# Designing a minibinder against a Leptospiraceae LEA type 2 family protein

The target was an LEA type 2 family protein from a Leptospiraceae bacterium, possibly a single domain of it.

Target sequence: MTRRSAQILICLALLGSVSCAIRQARENLRNCEFDLEGLQLLGYSLSAVQLQVNVGIRNPNESEVVLDRMDFKVFAEGDEIGTGQNEGRTEIAPGQRAVVPLRVNATLGALGTALFRSLTAGGAIQLRVEGTAYIETILGELPVPFTIEEEALPKS

Starting binder: MLEAFGKALKEALSETRGGRAAFEEYLRRNARELRELLRRARRGGEEERRRLLAQAFMHFLLHMQENGFEDFDFEDFLRRFRRHLRAALA

Predicted complex (target, then binder):
């Protein structure tokens, strides 16, 4: 094997390792388990509501998951009602759980409309969250798009 | 919808201890902003009016949940409002 051939093989091996690391980072996030831990009203006005949503994330993987940032949109019954982002970087050790505080900004009109639908239908509200999680890798942030659909029951 | 909502709100406020007083205080405290909303609602179509009404109502609910009002039974108001709204839409 010549020097030039060895250099090429080394470069290809490095590129392959990077691709594997990226796939692994994406898969590790996919394996995480998410739950809602709490919700707190941070403030409101006639036009807007700001909420803190605490999401528990369990990392069942054997390697660390580092969430640099996350941004997303929230939809109720198909209408965009708000946007959100995490408050800061979160590192989740293997086998561990962390609570990630998310800040959500919603329009009061959209929330009111959703409330009216819930009160008149007597049923659950269909919620959808669409966003991007940015996972730390050796090459920087890896964007991982996600979609979450949930059915929320209103309090009587 | 707007007619049913208005009827339900009026009935629930009148039946709930402290309801009318709480609503009047809310209106007084927010008069400037509510007049702006009403101005937009009067110029808009039915969908815009419905949206703006929902906005104001949600604001009233948040205000009462966060601040309360002396002698106002907010939980009783919510139960009565939901009941009257459903009946008016039936």
């Amino acid at each position: 094997m010549t020097r030039r051939s060895a250099q090429i093989l080394i470069c290809l091996a490095l590129l392959g390792s990077v691709s594997c690391a990226i796939r692994q980072a994406r898969e590790n996030l996919r394996n995480c388990e998410f739950d809602l831990e709490g919700l707190q009203l941070l403030g409101y006005s006639l036009s807007a509501v700001q909420l803190q949503v605490n999401v528990g994330i369990r990392n069942p993987n054997e390697s660390e998951v580092v969430l640099d940032r996350m941004d997303f949109k929230v939809f109720a019954e198909g209408d965009e009602i708000g946007t959100g982002q995490n408050e800061g970087r979160t590192e989740i050790a293997p086998g561990q759980r962390a609570v990630v505080p998310l800040r959500v900004n919603a329009t009061l009109g959209a929330l009111g409309t959703a409330l009216f639908r819930s009160l008149t239908a007597g049923g659950a509200i269909q919620l959808r969250v669409e966003g991007t999680a940015y996972i730390e890798t050796i090459l920087g942030e890896l964007p991982v798009p996600f979609t979450i659909e949930e059915e929320a029951l209103p309090k009587s | 919808m707007l007619e049913a909502f208005g009827k339900a709100l009026k009935e629930a406020l009148s039946e709930t201890r402290g309801g009318r007083a709480a609503f009047e205080e809310y209106l007084r405290r927010n008069a400037r902003e509510l007049r702006e909303l009403l101005r937009r609602a009067r110029r808009g179509g039915e969908e815009e009016r419905r949206r703006l009404l929902a906005q104001a109502f949600m604001h009233f609910l948040l205000h009462m949940q966060e601040n309360g009002f002396e002698d106002f039974d907010f939980e009783d108001f919510l139960r009565r409002f939901r009941r009257h709204l459903r009946a008016a839409l039936a």

All structures and binding outcomes here were predicted by computer, and none was measured.

## Candidate 1: M1Y, A54I, M58F

The binder's Met1 lay against the target's Thr120. In binder helix 3, Ala54 touched target Gly112 and Phe116, while Met58 touched Leu108 and Gly112. Together, these mutations hurt predicted binding.

Ile54 kept alanine's partners, Phe58 traded Leu108 for Leu115 and Phe116, and Tyr1 only grazed Phe116. The binder's Asn67 lost its hydrogen bond to target Tyr44. Larger side chains opposite Gly112 may have crowded the helices, and the starting design remained the incumbent.

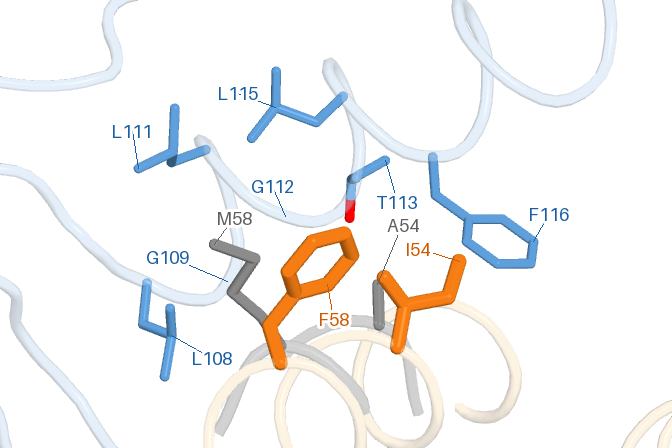
M58F and A54I near target Leu108, Gly112, Leu115 and Phe116, with old side chains in gray, new ones in orange and target residues in blue. The close-ups each come from a single predicted structure, whose polar contacts are dashed; the text follows the consensus of the predictions, so the two can differ.

## Candidate 2: A56Q, R82K

Ala56 had no lasting target contact, while Arg82, in binder helix 4, touched the target's Leu119 and Ser156. The variant was predicted to keep roughly the incumbent's affinity.

Gln56 stayed clear of the target, and Lys82 exchanged arginine's contacts for a hydrogen bond to the Lys155 backbone. The trade was apparently even, and neither mutation was kept.

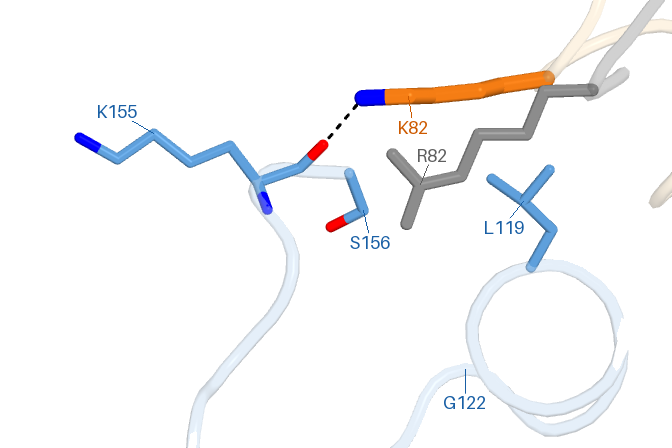
R82K beside target Leu119, Lys155 and Ser156.

## Candidate 3: M1D, G44A

Both binder positions were in loops, Met1 touching target Thr120 and Gly44 making no stable contact. In the model, the interaction was essentially unaffected.

Asp1 merely brushed target Phe116, and Ala44 found no partner. The Thr120 contact seemed dispensable, and the incumbent stood.

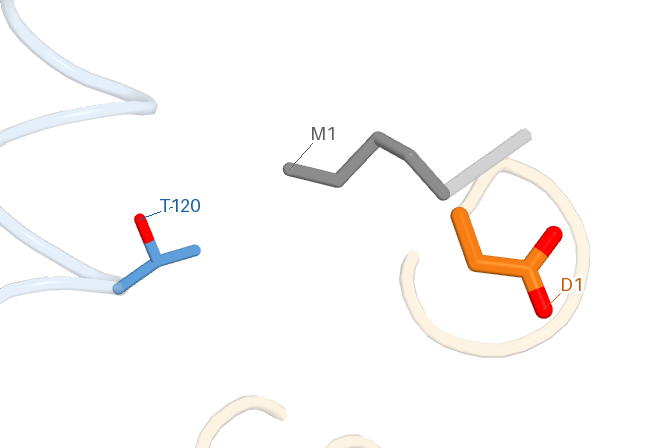
M1D near target Thr120.

## Candidate 4: Y26R, Q55K, L89Q

The binder's Gln55 hydrogen-bonded to the backbone of target Leu46 and rested against Leu108 and Gly109. Tyr26 grazed Leu46, and Leu89 touched Thr120. When these mutations were introduced, predicted binding was greatly weakened.

The variant could not be placed reliably on the target, so its contacts offered no explanation. Burying a charge at position 55 was one plausible cause, and all three mutations were dropped.

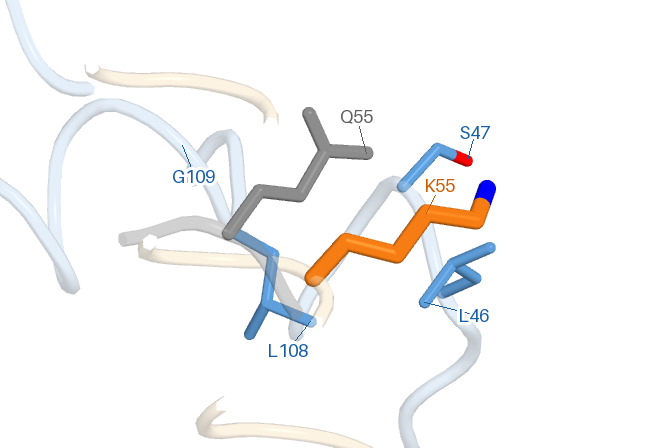
Q55K laid onto the earlier design's pose, with target Leu46, Ser47, Leu108 and Gly109.

## Candidate 5: A54G, E66A

In binder helix 3, Ala54 faced target Gly112 and Phe116, and Glu66 lay against Leu41 and Tyr44. Judged against the incumbent, the pair conferred improved predicted binding.

Gly54 only skimmed Leu108 and Gly112, Ala66 retained Tyr44, and the binder's Leu62 now reached Leu41. Glycine usually costs helix stability, but here it may have allowed a closer approach. Removing a charge beside hydrophobic residues could equally have helped. Both mutations were carried forward.

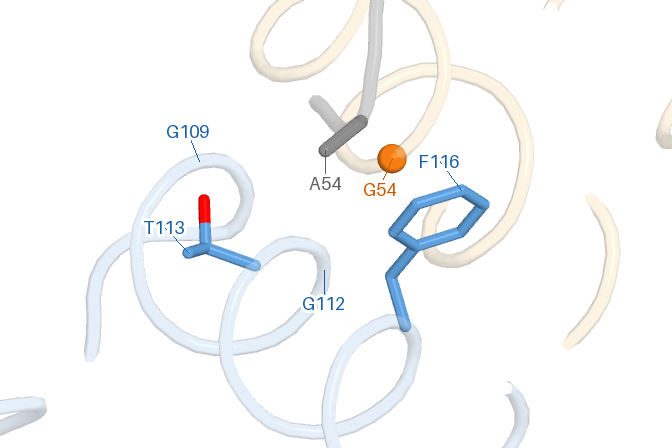
A54G opposite target Gly109, Gly112, Thr113 and Phe116.

## Candidate 6: M1Y, Q55K, R79N

The binder's Met1 now touched target Phe116, Gln55 still bonded to the Leu46 backbone, and Arg79 grazed Ser156. With these mutations, computed affinity fell sharply.

Lys55 stayed against Leu108 and Gly109 but lost the hydrogen bond, and binder Leu37 came off Leu46. Tyr1 moved to Thr120, while Asn79 made no lasting contact. Lysine's charge probably suited this nonpolar spot poorly, although it was not tested alone. The incumbent stayed.

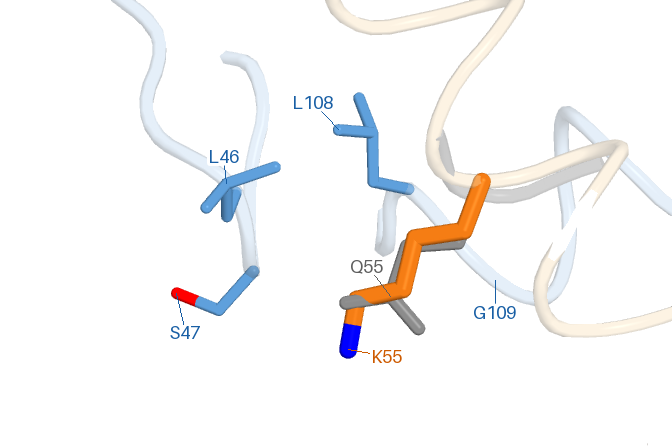
Q55K among target Leu46, Ser47, Leu108 and Gly109.

## Candidate 7: E33D, L62I, H84K

Glu33, in binder helix 2, touched target Leu46. Leu62 sat in a hydrophobic patch formed by the target's Leu41, Tyr44, Val49 and Leu108, and His84 had no regular partner. The combination helped predicted binding.

Asp33 and Ile62 kept the same partners, and Lys84 remained off the interface. Binder Met1 gained Thr120, while contacts with Tyr44 and Leu119 were lost elsewhere. Isoleucine's branching may have fitted the patch better, but the contacts did not explain the gain. This became the incumbent.

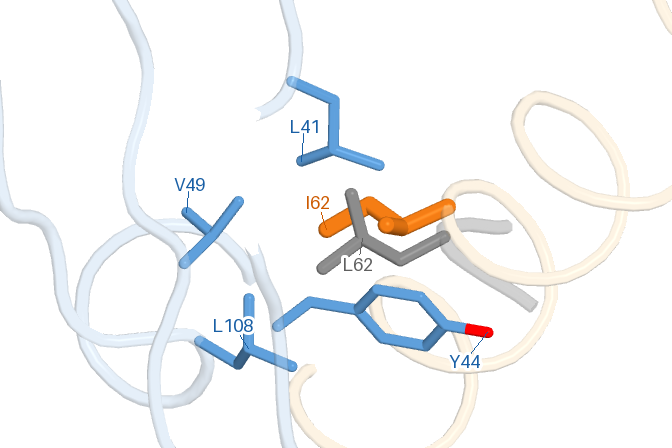
L62I with target Leu41, Tyr44, Val49 and Leu108.

## Candidate 8: R51Q, Q55M

The binder's Arg51 touched target Gly109, one helical turn from Gln55 and its bond to the Leu46 backbone. This variant was expected to lose affinity.

Gln51 no longer held the target. Met55 lay against Leu46, Leu108 and Gly109, but its side chain had no hydrogen-bond donor to offer. Nonpolar contact apparently could not replace what was lost, and the pair was discarded.

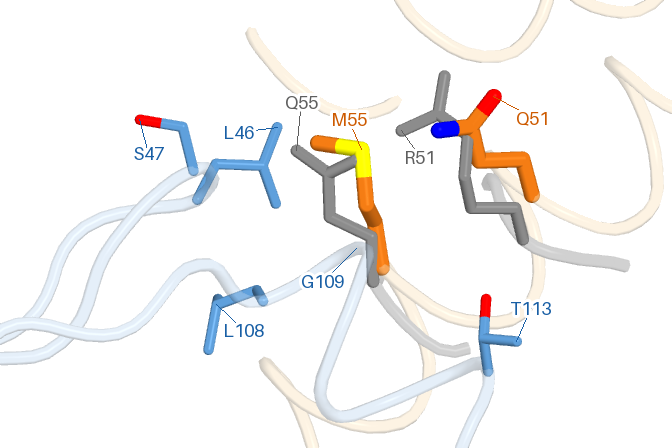
Q55M and R51Q near target Leu46, Leu108, Gly109 and Thr113.

## Candidate 9: L37K, Q55N

Both binder residues engaged target Leu46, Leu37 through nonpolar contact and Gln55 through its hydrogen bond. The modelled interaction was disfavoured in this variant.

Lys37 hardly reached Leu46. Asn55 bonded to the backbones of both Leu46 and Gly109, but the binder shifted, and its His63 lost target Tyr44. The shorter amide may have pulled the helix out of place, or losing leucine may have been the real cost. Neither mutation was retained.

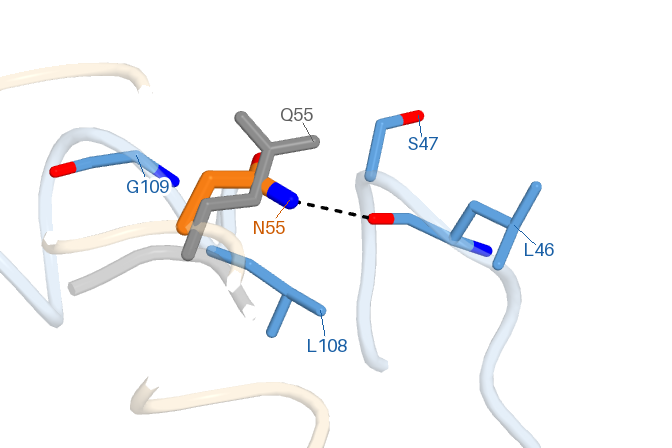
Q55N with target Leu46, Ser47, Leu108 and Gly109.

## Candidate 10: I62N, R82F

The binder's Ile62 occupied the hydrophobic patch, while Arg82 by now only brushed target Pro154 and Lys155. Introducing the pair weakened predicted binding.

Asn62 kept Leu41, Tyr44 and Val49 but lost Leu108, and Phe82 made only glancing contacts. A polar amide among nonpolar side chains probably gave up water without adequate compensation. The incumbent was unchanged.

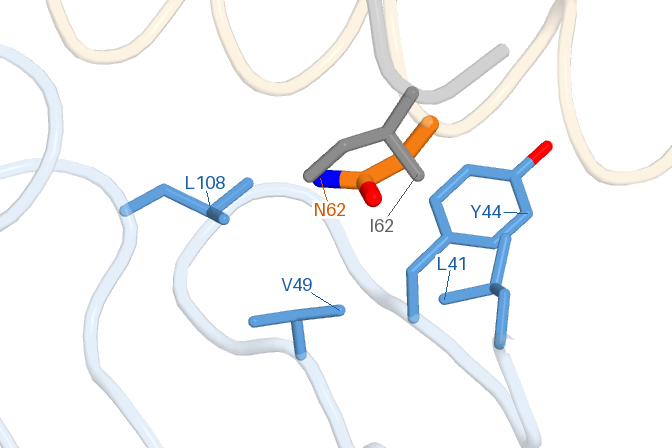
I62N facing target Leu41, Tyr44, Val49 and Leu108.

## Candidate 11: D33S, L37Y

Asp33 and Leu37 lay a turn apart in binder helix 2, both against target Leu46. Relative to the incumbent, the mutations diminished predicted binding.

Ser33 and Tyr37 both still touched Leu46, so the contacts gave no clear reason. Tyrosine's ring may have fitted less snugly than leucine. The candidate was set aside.

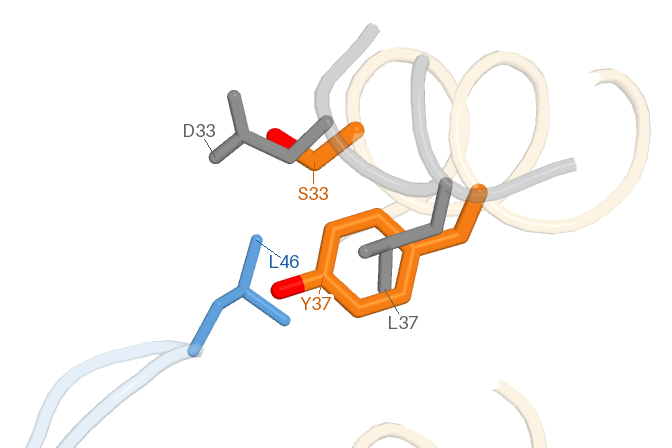
D33S and L37Y around target Leu46.

## Candidate 12: I62M, R82Y, R83T

The binder's Ile62 contacted the hydrophobic patch, Arg82 skimmed target Pro154 and Lys155, and Arg83 had no stable partner. Expected affinity was more or less preserved.

Neither Tyr82 nor Thr83 engaged the target. Met62 lost Leu108 just as asparagine had, suggesting that nonpolar character mattered more here than that particular contact. The incumbent was retained.

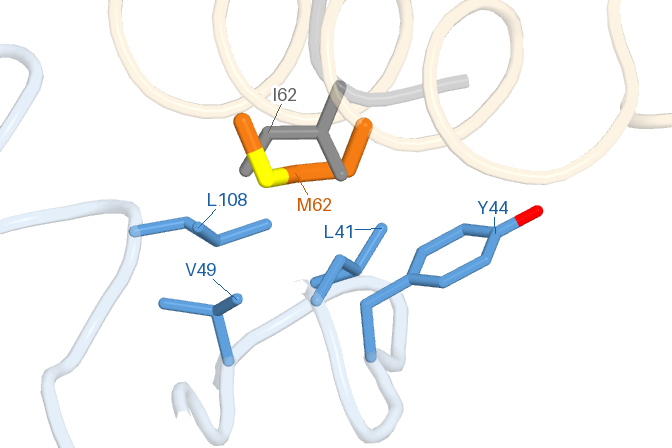
I62M against target Leu41, Tyr44, Val49 and Leu108.

## Candidate 13: L53W, A66N

In binder helix 3, Leu53 rested on target Phe116, and Ala66 lightly touched Leu41 and Tyr44. These mutations hurt binding in the prediction.

Trp53 only grazed Phe116, and binder Met1 lost that residue. Asn66 made fuller contact with Leu41 and Tyr44, much as glutamate once had. Tryptophan may have been too bulky, or a polar group at 66 unwelcome. Both were dropped.

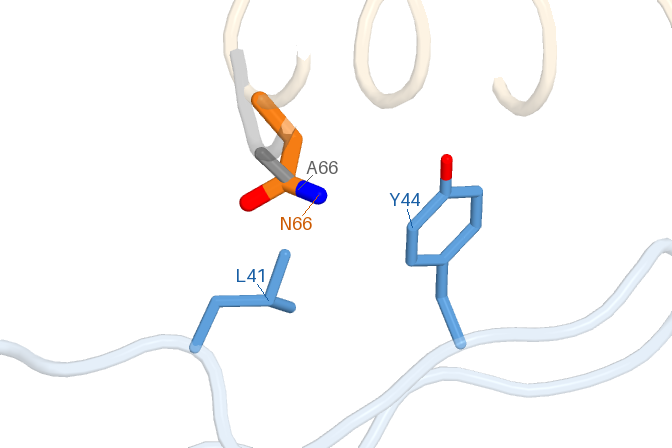
A66N next to target Leu41 and Tyr44.

## Candidate 14: L53V, R82N

The binder's Leu53 touched target Phe116, and Arg82 sat loosely by Pro154 and Lys155. The variant was predicted to gain affinity.

Val53 kept Phe116, and Asn82 hydrogen-bonded to the Lys155 backbone. Binder Phe5 gained Leu115, while Met58 lost Leu108. Lysine had made a similar backbone bond in candidate 2 without a net benefit, so valine's smaller size or the removal of a positive charge near Lys155 may have contributed. Both mutations joined the incumbent.

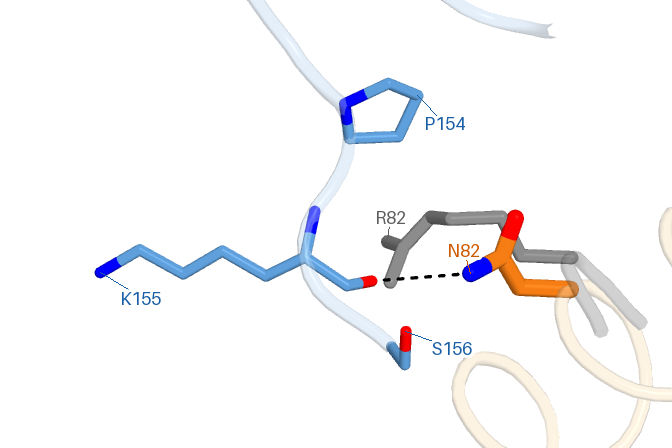
R82N beside target Pro154, Lys155 and Ser156.

## Candidate 15: L37I, F57Y, L85Y

The binder's Leu37, Phe57 and Leu85 touched target Leu46, Leu115 and Leu119, respectively. In this variant, the computed interaction was strongly disfavoured.

Ile37 kept Leu46, but Tyr57 moved to Phe116 and Tyr85 to Thr120. The binder shifted, and its Asn67 lost the hydrogen bond to target Tyr44. The added bulk and hydroxyl groups probably disrupted a close nonpolar fit. The incumbent held.

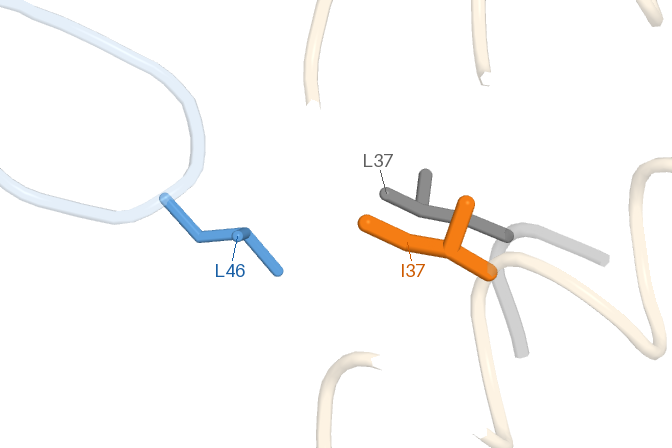
L37I next to target Leu46.

## Candidate 16: R50F, R51K, Q55M

The binder's Arg50 touched target Phe116, Arg51 touched Gly109, and Gln55 bonded to the Leu46 backbone. With these mutations introduced, modelled binding was weakened.

Phe50 and Lys51 kept their partners, while Met55 again offered only nonpolar contact, and binder Phe5 lost Leu115. Because position 51 held Gly109 this time, the missing hydrogen bond became the likelier cause shared with candidate 8. Nothing was carried forward.

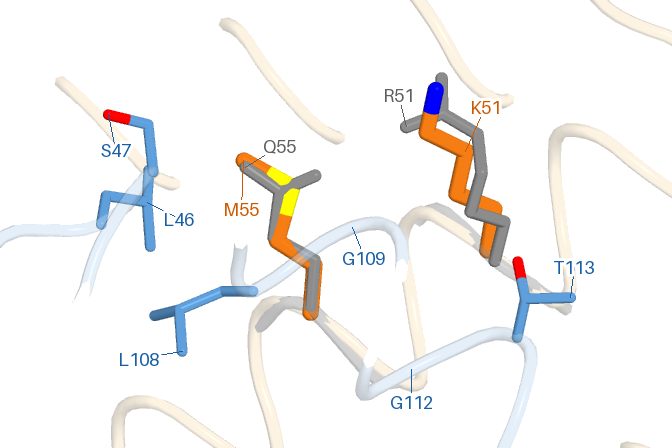
Q55M and R51K near target Leu46, Leu108, Gly109 and Thr113.

## Candidate 17: Q55S, H59Y

The binder's Gln55 bridged target Leu46, Leu108 and Gly109, and His59 nestled among Tyr44, Leu46 and Leu108. Against the incumbent, the pair greatly diminished predicted binding.

Ser55 kept only Leu108, presumably being too short to reach the Leu46 backbone. Tyr59 added Ser45, but its larger ring may have acted as a wedge, since binder Ile62 lost Leu108. The pair was discarded.

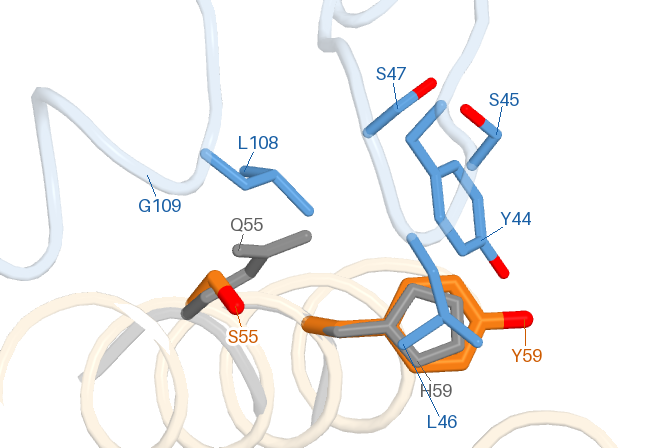
H59Y and Q55S with target Tyr44, Ser45, Leu46, Leu108 and Gly109.

## What the predictions favoured

Candidate 14 was the best design, carrying E33D, L53V, A54G, L62I, E66A, R82N and H84K. It was predicted to bind far better than the starting design, with a confidently modelled interface.

Final binder: MLEAFGKALKEALSETRGGRAAFEEYLRRNARDLRELLRRARRGGEEERRRLVGQAFMHFLIHMQANGFEDFDFEDFLRRFNRKLRAALA

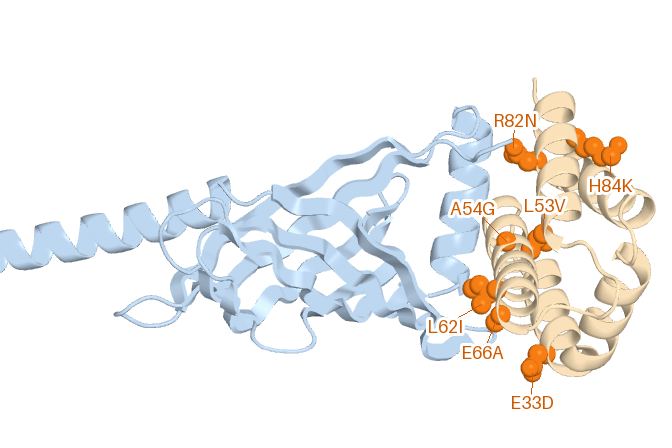
The whole final complex, with the target in pale blue, the binder in pale orange and side chains that differ from the start as orange spheres.

Since mutations always came in groups, preferences at single positions remained inferences. The clearest was for glutamine at binder position 55, bonding to the target's Leu46 backbone beside Leu108 and Gly109. Every candidate with lysine, methionine, asparagine or serine there had weaker predicted binding.

On the target's strands and adjoining loop, the predictions favoured a nonpolar residue at binder position 62, with isoleucine in the best design, and a small alanine at 66. Binder Leu37 and His59 covered target Leu46, while His63 and Asn67 hydrogen-bonded to Tyr44.

Along the target's helix, they favoured compact residues, with binder Gly54 opposite Gly112 and Val53 against Phe116. Binder Phe5, Phe57, Leu85 and Leu89 supplied nonpolar cover for Leu115, Phe116 and Leu119. At the edges, binder Glu47 formed a salt bridge with target Arg117, and Asn82 and Arg86 bonded to the backbones of Lys155 and Pro154.

The predictions argued against replacing binder Gln55, putting polar side chains at 62 or 66, and adding bulk at 37, 53, 54, 57, 58, 59 or 85.